Client: The target is a DUF2384 domain-containing protein from Ferrimonas sediminicola.

Target sequence: MLMDNNNYFYKALGLETGGHGVLTFDHIDKLIKITGLPREQAHSALAVSPWHGAEKLLTDEQRALLERFIQAYAATLVLHEGDYDGASHWFTSPVRGLGYNCPIDLLTSDESTQRIITVIRRIEHGVYQ

Starting minibinder: QRRRRFLRALSPEELRELVDDYQDFIDDFRRRRRKSGSGEGRKMTRKARRALEFLEEYEEEFQ

Co-folded model of the target and the binder:
């Protein structure tokens, strides 16, 4: 599926096959650095407070948000053929196929995240015709 | 040829949705600020170029 086609993105985040399975705040920092997304906006989407403190582990809510963030962004990056600037711009822009919502704001549930994937699939299907 | 057949097979609603998606997809290539040196502008990806071709063909067929 789309996630399997972007192994380099996952490796850049430090998410290797057979590696550590626990998502941490370090993964969020890597995600922001690699994508160039605005830190405040990415933190808001991931429910990260300015005071994440000494805790090294994400809450269950933050972990779920991060998993969906990575999934949706990976698909966006595949659509944009590895162009992080284009992918990040699209991911933070109002998209008509998403009711003028920014993709980064739709990560709050599996259902809303799937809407992002559906738009991406629709674009890709058309360009391969 | 193949793209033209694809366009004709879409319902009006499907076509509008796809046009909207493509316009949003490539809009940042058209509106991005260039750094100095006009010849050094960002190159379109293959998918972005094909989306542009789709939009141009749509404009020709339905204008």

Consultant: All the structures and outcomes we discuss are computed predictions about the interface, not measurements.

Client: The first design is F6Y+L18Q. In the binder's first helix, F6 rests against target G126 and Q129. In its second, L18 touches target R122.

Consultant: The pair is predicted to strengthen binding and becomes the current lead. Y6 keeps Q129 but leaves G126, which Q18 just grazes, and binder E17 now meets R122. Polar side chains may suit this edge of the interface, though neither edit can be credited alone.

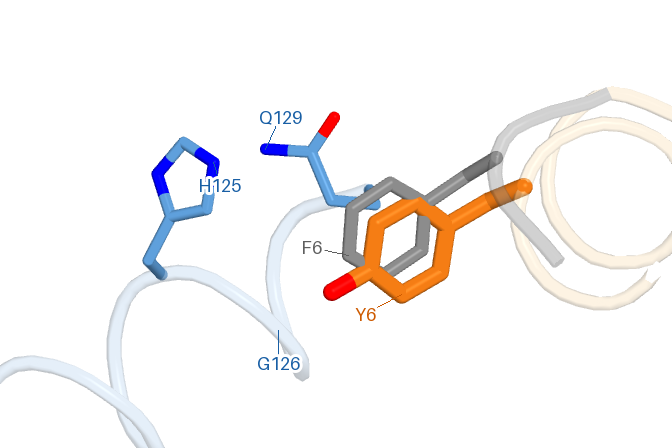
F6Y beside target H125, G126 and Q129, with the old side chain gray, the new one orange and target residues blue. In every panel, a dashed line is a polar contact in that particular model; a bond that most other predictions lack is treated as absent in the text.

Client: What about F25R+R42H? F25, in the second helix, nestles against target L79, H80 and I123. R42, in a binder loop, forms a salt bridge with target D83.

Consultant: Predicted affinity decreases sharply, and no reliable bound arrangement emerges. Arginine probably brings an unwelcome charge to a largely hydrophobic patch, while histidine is unlikely to keep the salt bridge. Either could contribute.

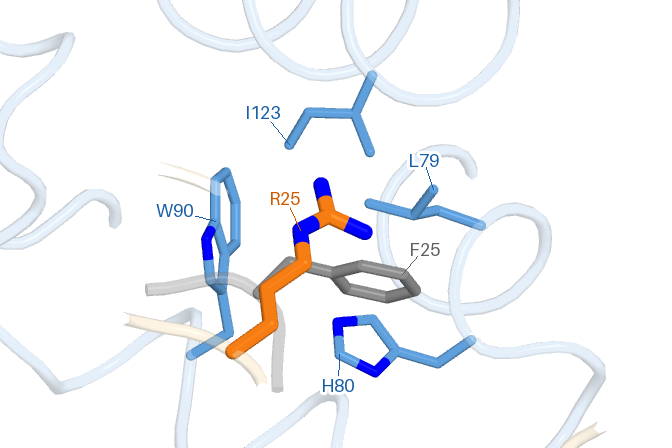
F25R overlaid on the earlier design's pose, near target L79, H80, W90 and I123.

Client: And D20N+K47I? Binder D20 pairs with target R96. K47, in the third helix, lies against target L79, E81, V127 and Y128. It also hydrogen-bonds to the target's V78 backbone, forms a salt bridge with E124, and bonds to E81 through its own backbone.

Consultant: This falls far behind in the prediction, with the binder's placement uncertain. Each edit removes a charged partner. I suspect K47 especially, because isoleucine has neither lysine's reach nor its bonding tip.

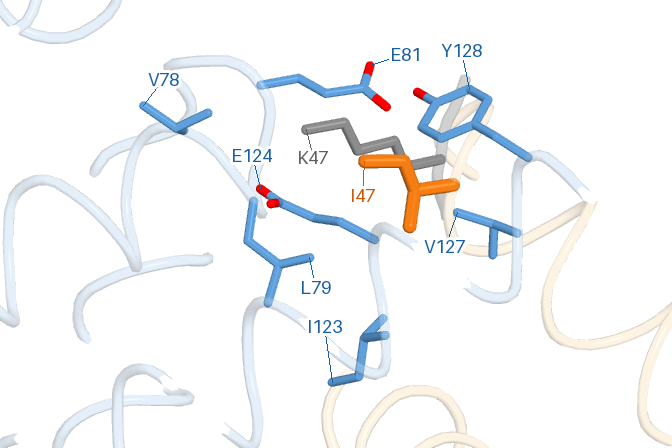
K47I among target V78, L79, E81, E124, V127 and Y128.

Client: How does Y22F+R46E do? Y22, in the second helix, covers target I123, G126 and V127 and hydrogen-bonds to the backbone of the latter two. Binder R46 bonds to target E81 through its backbone.

Consultant: Predicted affinity increases, so this is now the current lead, carrying F6Y+L18Q along. F22 keeps the packing without the hydrogen bonds, and E46 keeps the backbone bond. Binder R50 gains contact with target Y128 but loses its bonds to the V127 and Q129 backbone. The ring appears to matter more than the hydroxyl, but the contacts don't explain the gain or say which edit supplies it.

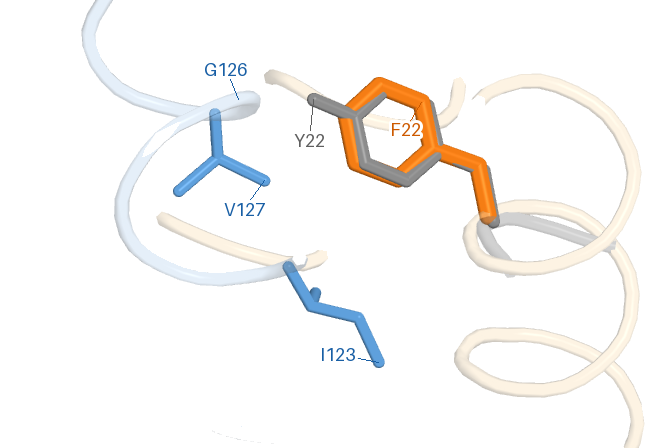
Y22F against target I123, G126 and V127.

Client: Then F22L+F25L. The binder's F22 sits against target I123, G126 and V127, and its F25 against L79, H80 and I123.

Consultant: That is predicted to weaken binding greatly, and the model cannot place the binder with confidence. Leucine is hydrophobic too, but two smaller side chains probably cannot cover the surface the rings share around I123.

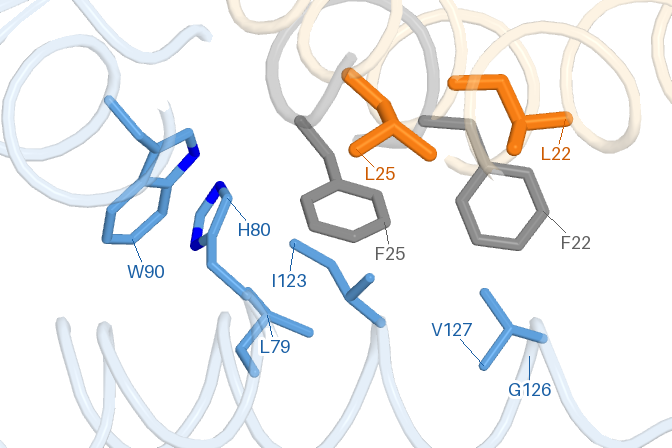
F22L+F25L superimposed on the earlier design's pose, near target L79, H80, I123, G126 and V127.

Client: What of E17I+D28N, both in the second helix? E17 forms a salt bridge with target R122, and D28 touches target G86 and H89.

Consultant: Predicted affinity is essentially unchanged, and the current lead stays. I17 still touches R122 without the salt bridge, and N28 keeps both neighbors. Unless the effects cancel, neither negative charge seems essential.

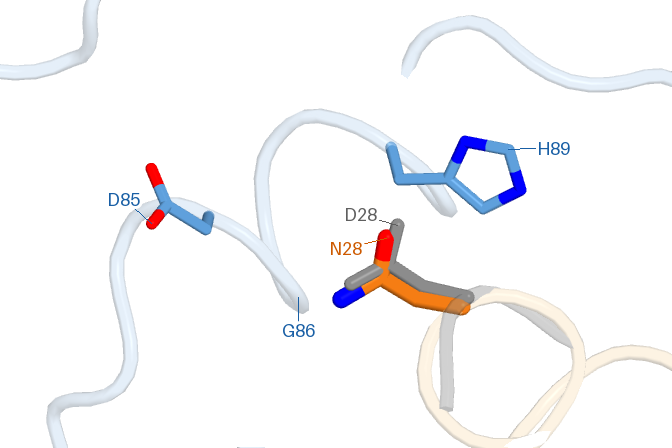
D28N beside target D85, G86 and H89.

Client: Next is I26V+E60R, in the second and third helices. Neither old residue has a lasting contact with the target.

Consultant: It comes out about level in the prediction, so neither edit is kept. The new residues also stay clear of the target, which probably explains the tolerance. Salt bridges appear from binder R32 to target D83 and binder R42 to target D85, without evident benefit.

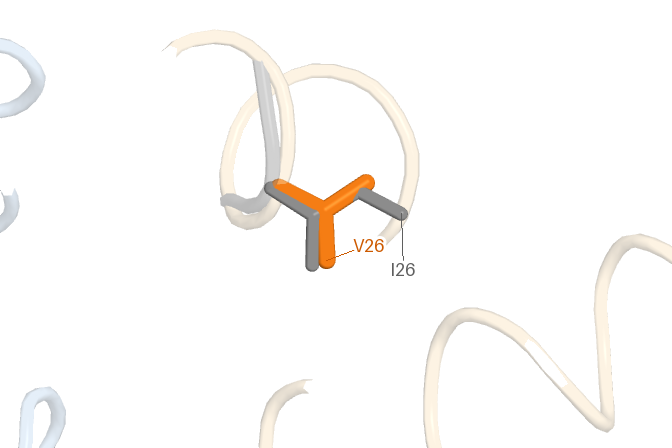
I26V, with no target residue near enough to draw.

Client: How about D24I+D28T? Binder D24 lies against target R96, forming a salt bridge and a hydrogen bond to its backbone. D28 touches target G86 and H89.

Consultant: The design comes out behind in the prediction. T28 keeps the old contacts, but I24 leaves R96 for target W90 and S93. Binder Q23 loses its bond to R96, binder R16 brings a like charge near it, and binder E17 stops nestling against target R122. Disrupting the polar network around R96 is the likeliest cost.

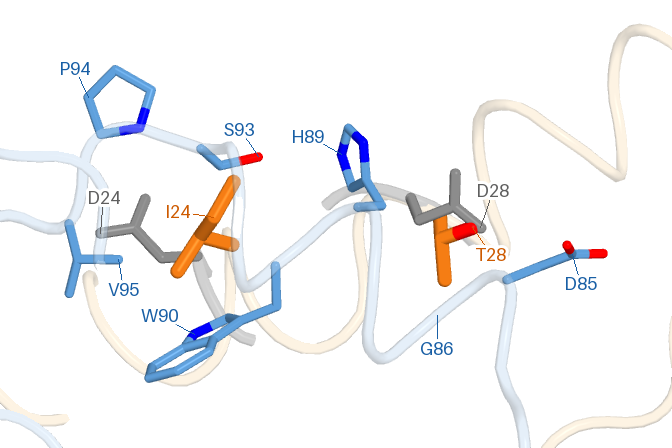
D24I+D28T near target G86, H89, W90 and S93.

Client: And D21Y+Q23Y, in the same helix? D21 forms a salt bridge with target R122 and touches I123. Q23 hydrogen-bonds to target R96.

Consultant: Predicted affinity decreases. Y21 reaches target G97, V119, R122 and I123 and hydrogen-bonds to R122, but the salt bridge is gone. Y23 finds no stable partner, and binder E17 loses its packing against R122. Broader contact apparently doesn't repay the lost interactions with the two arginines.

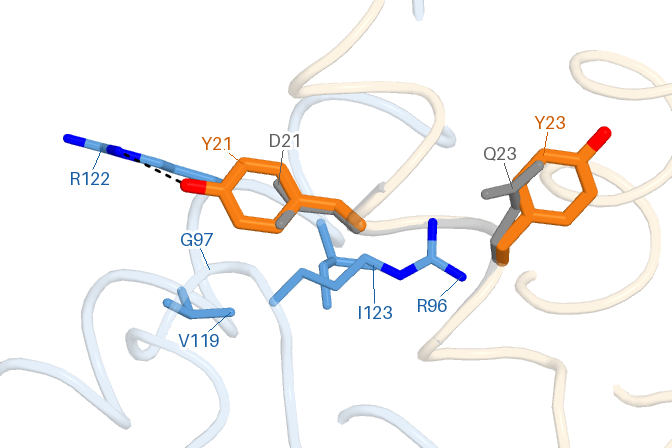
D21Y+Q23Y near target R96, G97, V119, R122 and I123.

Client: Consider F25S+R32K. F25 covers target L79, H80 and I123, while R32, farther along the helix, only brushes target D85.

Consultant: The prediction puts it far behind and offers no trustworthy complex. R32K conserves the charge at a marginal contact, so the likelier cause is small, polar serine leaving the hydrophobic patch uncovered.

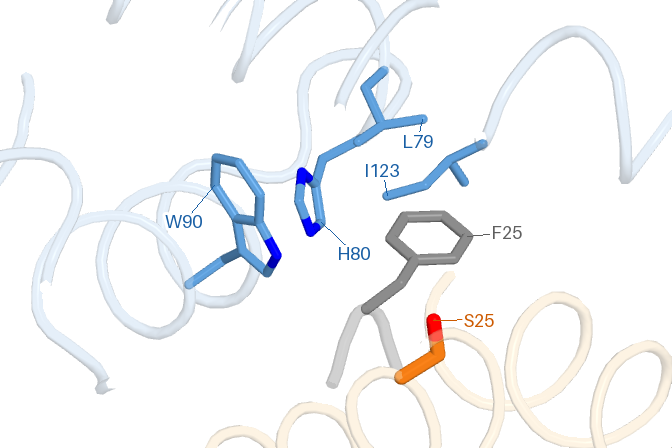
F25S overlaid on the earlier design's pose, near target L79, H80, W90 and I123.

Client: What happens with E17Y+K47F? Binder E17 pairs with target R122. K47 bonds to target V78, E81 and E124 while lying along L79, V127 and Y128.

Consultant: Predicted affinity drops steeply, and the bound position is unresolved. Position 17 has already accepted isoleucine, so suspicion falls on K47F. A ring offers hydrophobic surface but no charge for E124 and no side-chain hydrogen bond for V78.

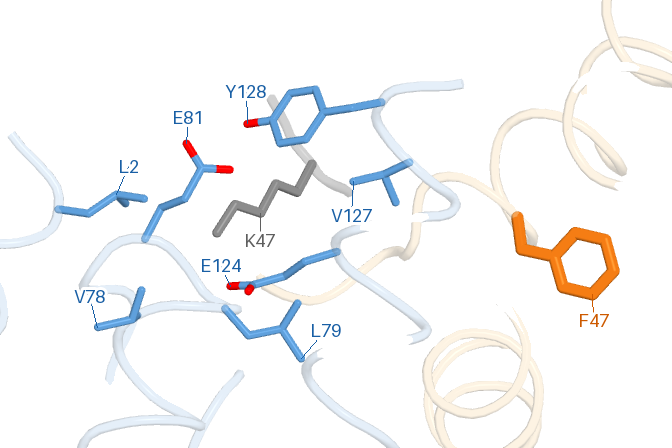
K47F placed on the earlier design's pose, among target V78, L79, E81, E124, V127 and Y128.

Client: Now D24E+F25N. Binder D24 holds target R96, and F25 rests against target L79, H80 and I123.

Consultant: These edits are predicted to weaken binding severely, with no dependable binding geometry. Glutamate keeps the charge, though its extra length could disturb the fit. Asparagine's small, polar side chain in place of the ring seems the bigger problem.

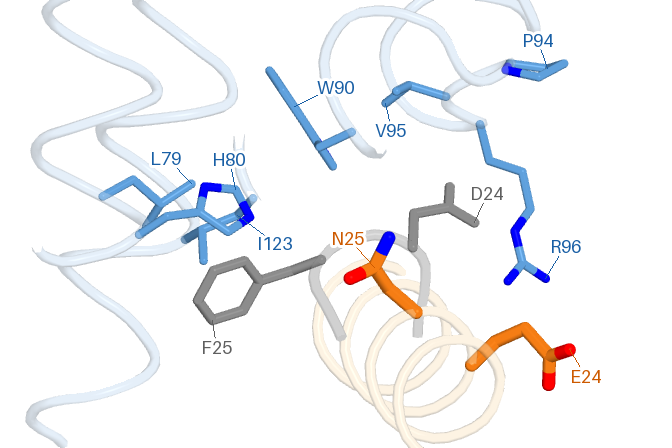
D24E+F25N superimposed on the earlier design's pose, near target L79, H80, R96 and I123.

Client: And F25L+R50M? F25 has those same neighbors, and R50, in the third helix, leans on target V127 and Y128.

Consultant: It comes out behind in the prediction. M50 keeps both contacts, but L25 retains only L79. Binder D20 loses its salt bridge and Q23 its hydrogen bond to target R96, and binder D28 leaves target G86. Leucine probably underfills the site. The setback is milder than with F22L+F25L, hinting that the ring at 22 matters too, though R50M clouds the comparison.

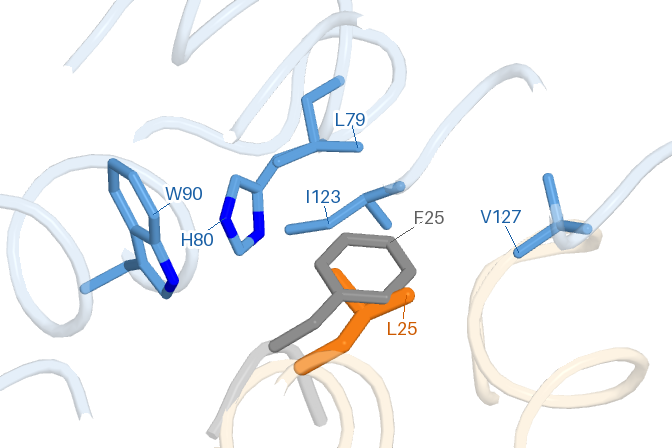
F25L near target L79, H80, W90, I123 and V127.

Client: What about D24Q+F25Y? D24 bonds to both the side chain and backbone of target R96, and F25 spans target L79, H80 and I123.

Consultant: A large decrease in affinity is predicted. Q24 bonds to the target backbone at P94 and R96 and touches V95, but has no salt bridge. Y25 touches L79 and bonds to its backbone, giving up H80 and I123. Binder E17 loses target R122 and binder Q23 its bond to R96, although binder R32 pairs with target D83. The hydroxyl may pull the ring out of place, compounding the lost charge.

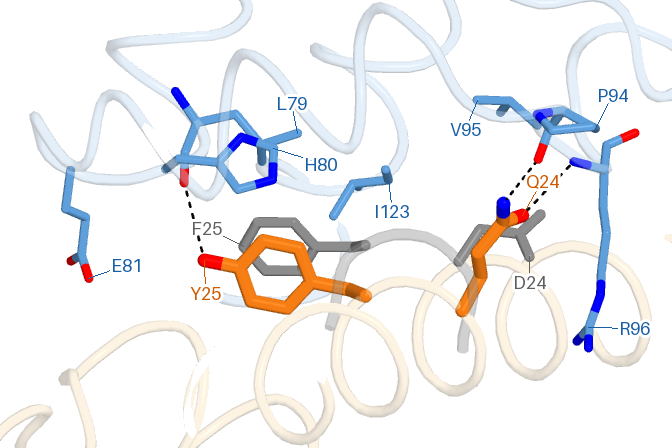
D24Q+F25Y near target L79, H80, P94, V95, R96 and I123.

Client: How does D21S+D28E fare? Binder D21 pairs with target R122 and touches I123, and D28 sits against target G86 and H89.

Consultant: It trails by a wide margin in the prediction, and where the binder sits is unclear. Serine forfeits the salt bridge. Glutamate may be too long for a spot that accepts asparagine and retains its contacts with threonine. The two explanations can't be separated.

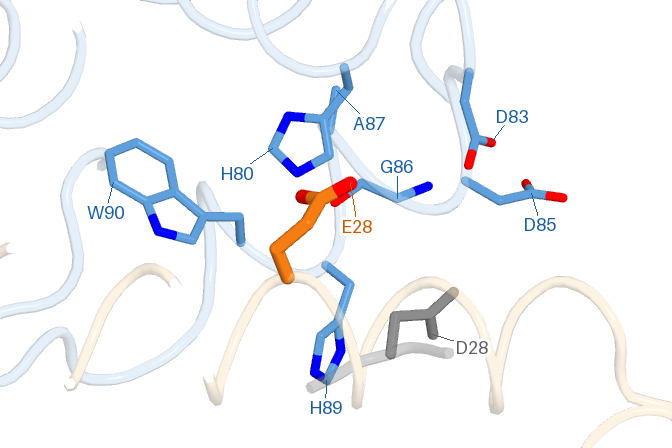
D28E overlaid on the earlier design's pose, near target H80, D83, D85, G86 and H89.

Client: And Y6T+K47H? Binder Y6 touches target Q129. K47 has its bonds to target V78, E81 and E124 and its packing along L79, V127 and Y128.

Consultant: Binding is predicted to weaken markedly, without a convincing bound structure. Histidine is shorter than lysine and mostly neutral, so it probably shares the difficulty of isoleucine and phenylalanine here. Shrinking Y6 may add to the loss.

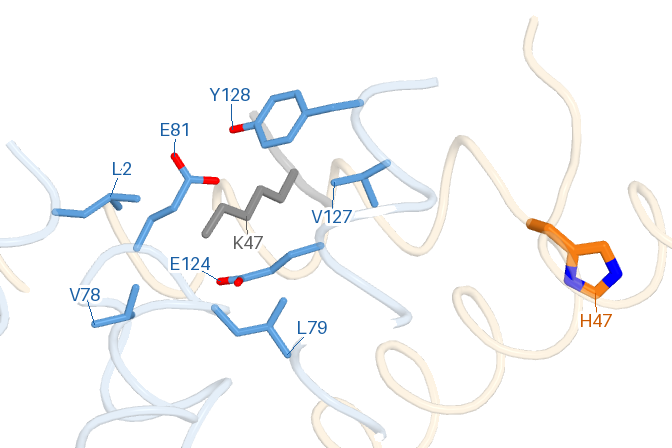
K47H placed on the earlier design's pose, among target V78, L79, E81, E124, V127 and Y128.

Client: Which design is best overall?

Consultant: The current lead, F6Y+L18Q+Y22F+R46E. It is predicted to bind more strongly than the start, and its interface is modelled with confidence.

Final sequence: QRRRRYLRALSPEELREQVDDFQDFIDDFRRRRRKSGSGEGRKMTEKARRALEFLEEYEEEFQ

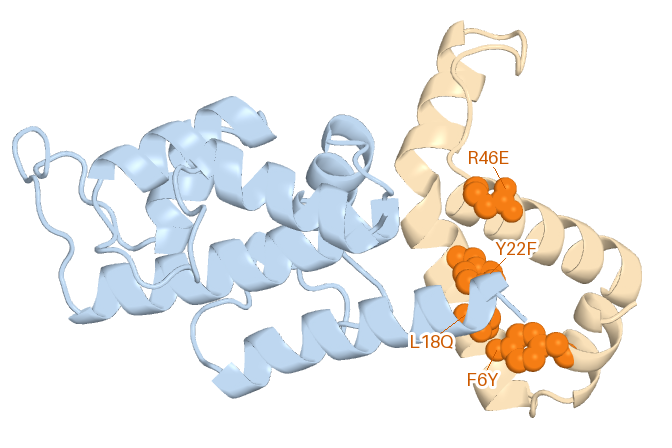
The final complex, with the target pale blue, the binder pale orange and the side chains that differ from the start as orange spheres.

Client: So what does this target want from a binder?

Consultant: The predictions favor phenylalanine at binder positions 22 and 25, covering target L79, H80, I123, G126 and V127. They favor lysine at 47, whose long chain lies along hydrophobic residues while its tip reaches the target's V78 backbone and E124. Beside this core, they favor aspartate at 21 for target R122, and aspartates at 20 and 24, supported by Q23, for target R96.

Binder positions 17, 26 and 60 look more forgiving, and 28 seems to suit a short polar residue. The best design also has tyrosine at 6, glutamine at 18 and glutamate at 46, but every edit came in a pair, so individual roles remain inferences.

The predictions argue against smaller, polar or charged replacements for F25, even tyrosine, against uncharged replacements for K47, and against trading the salt bridges at 21 and 24 for extra packing.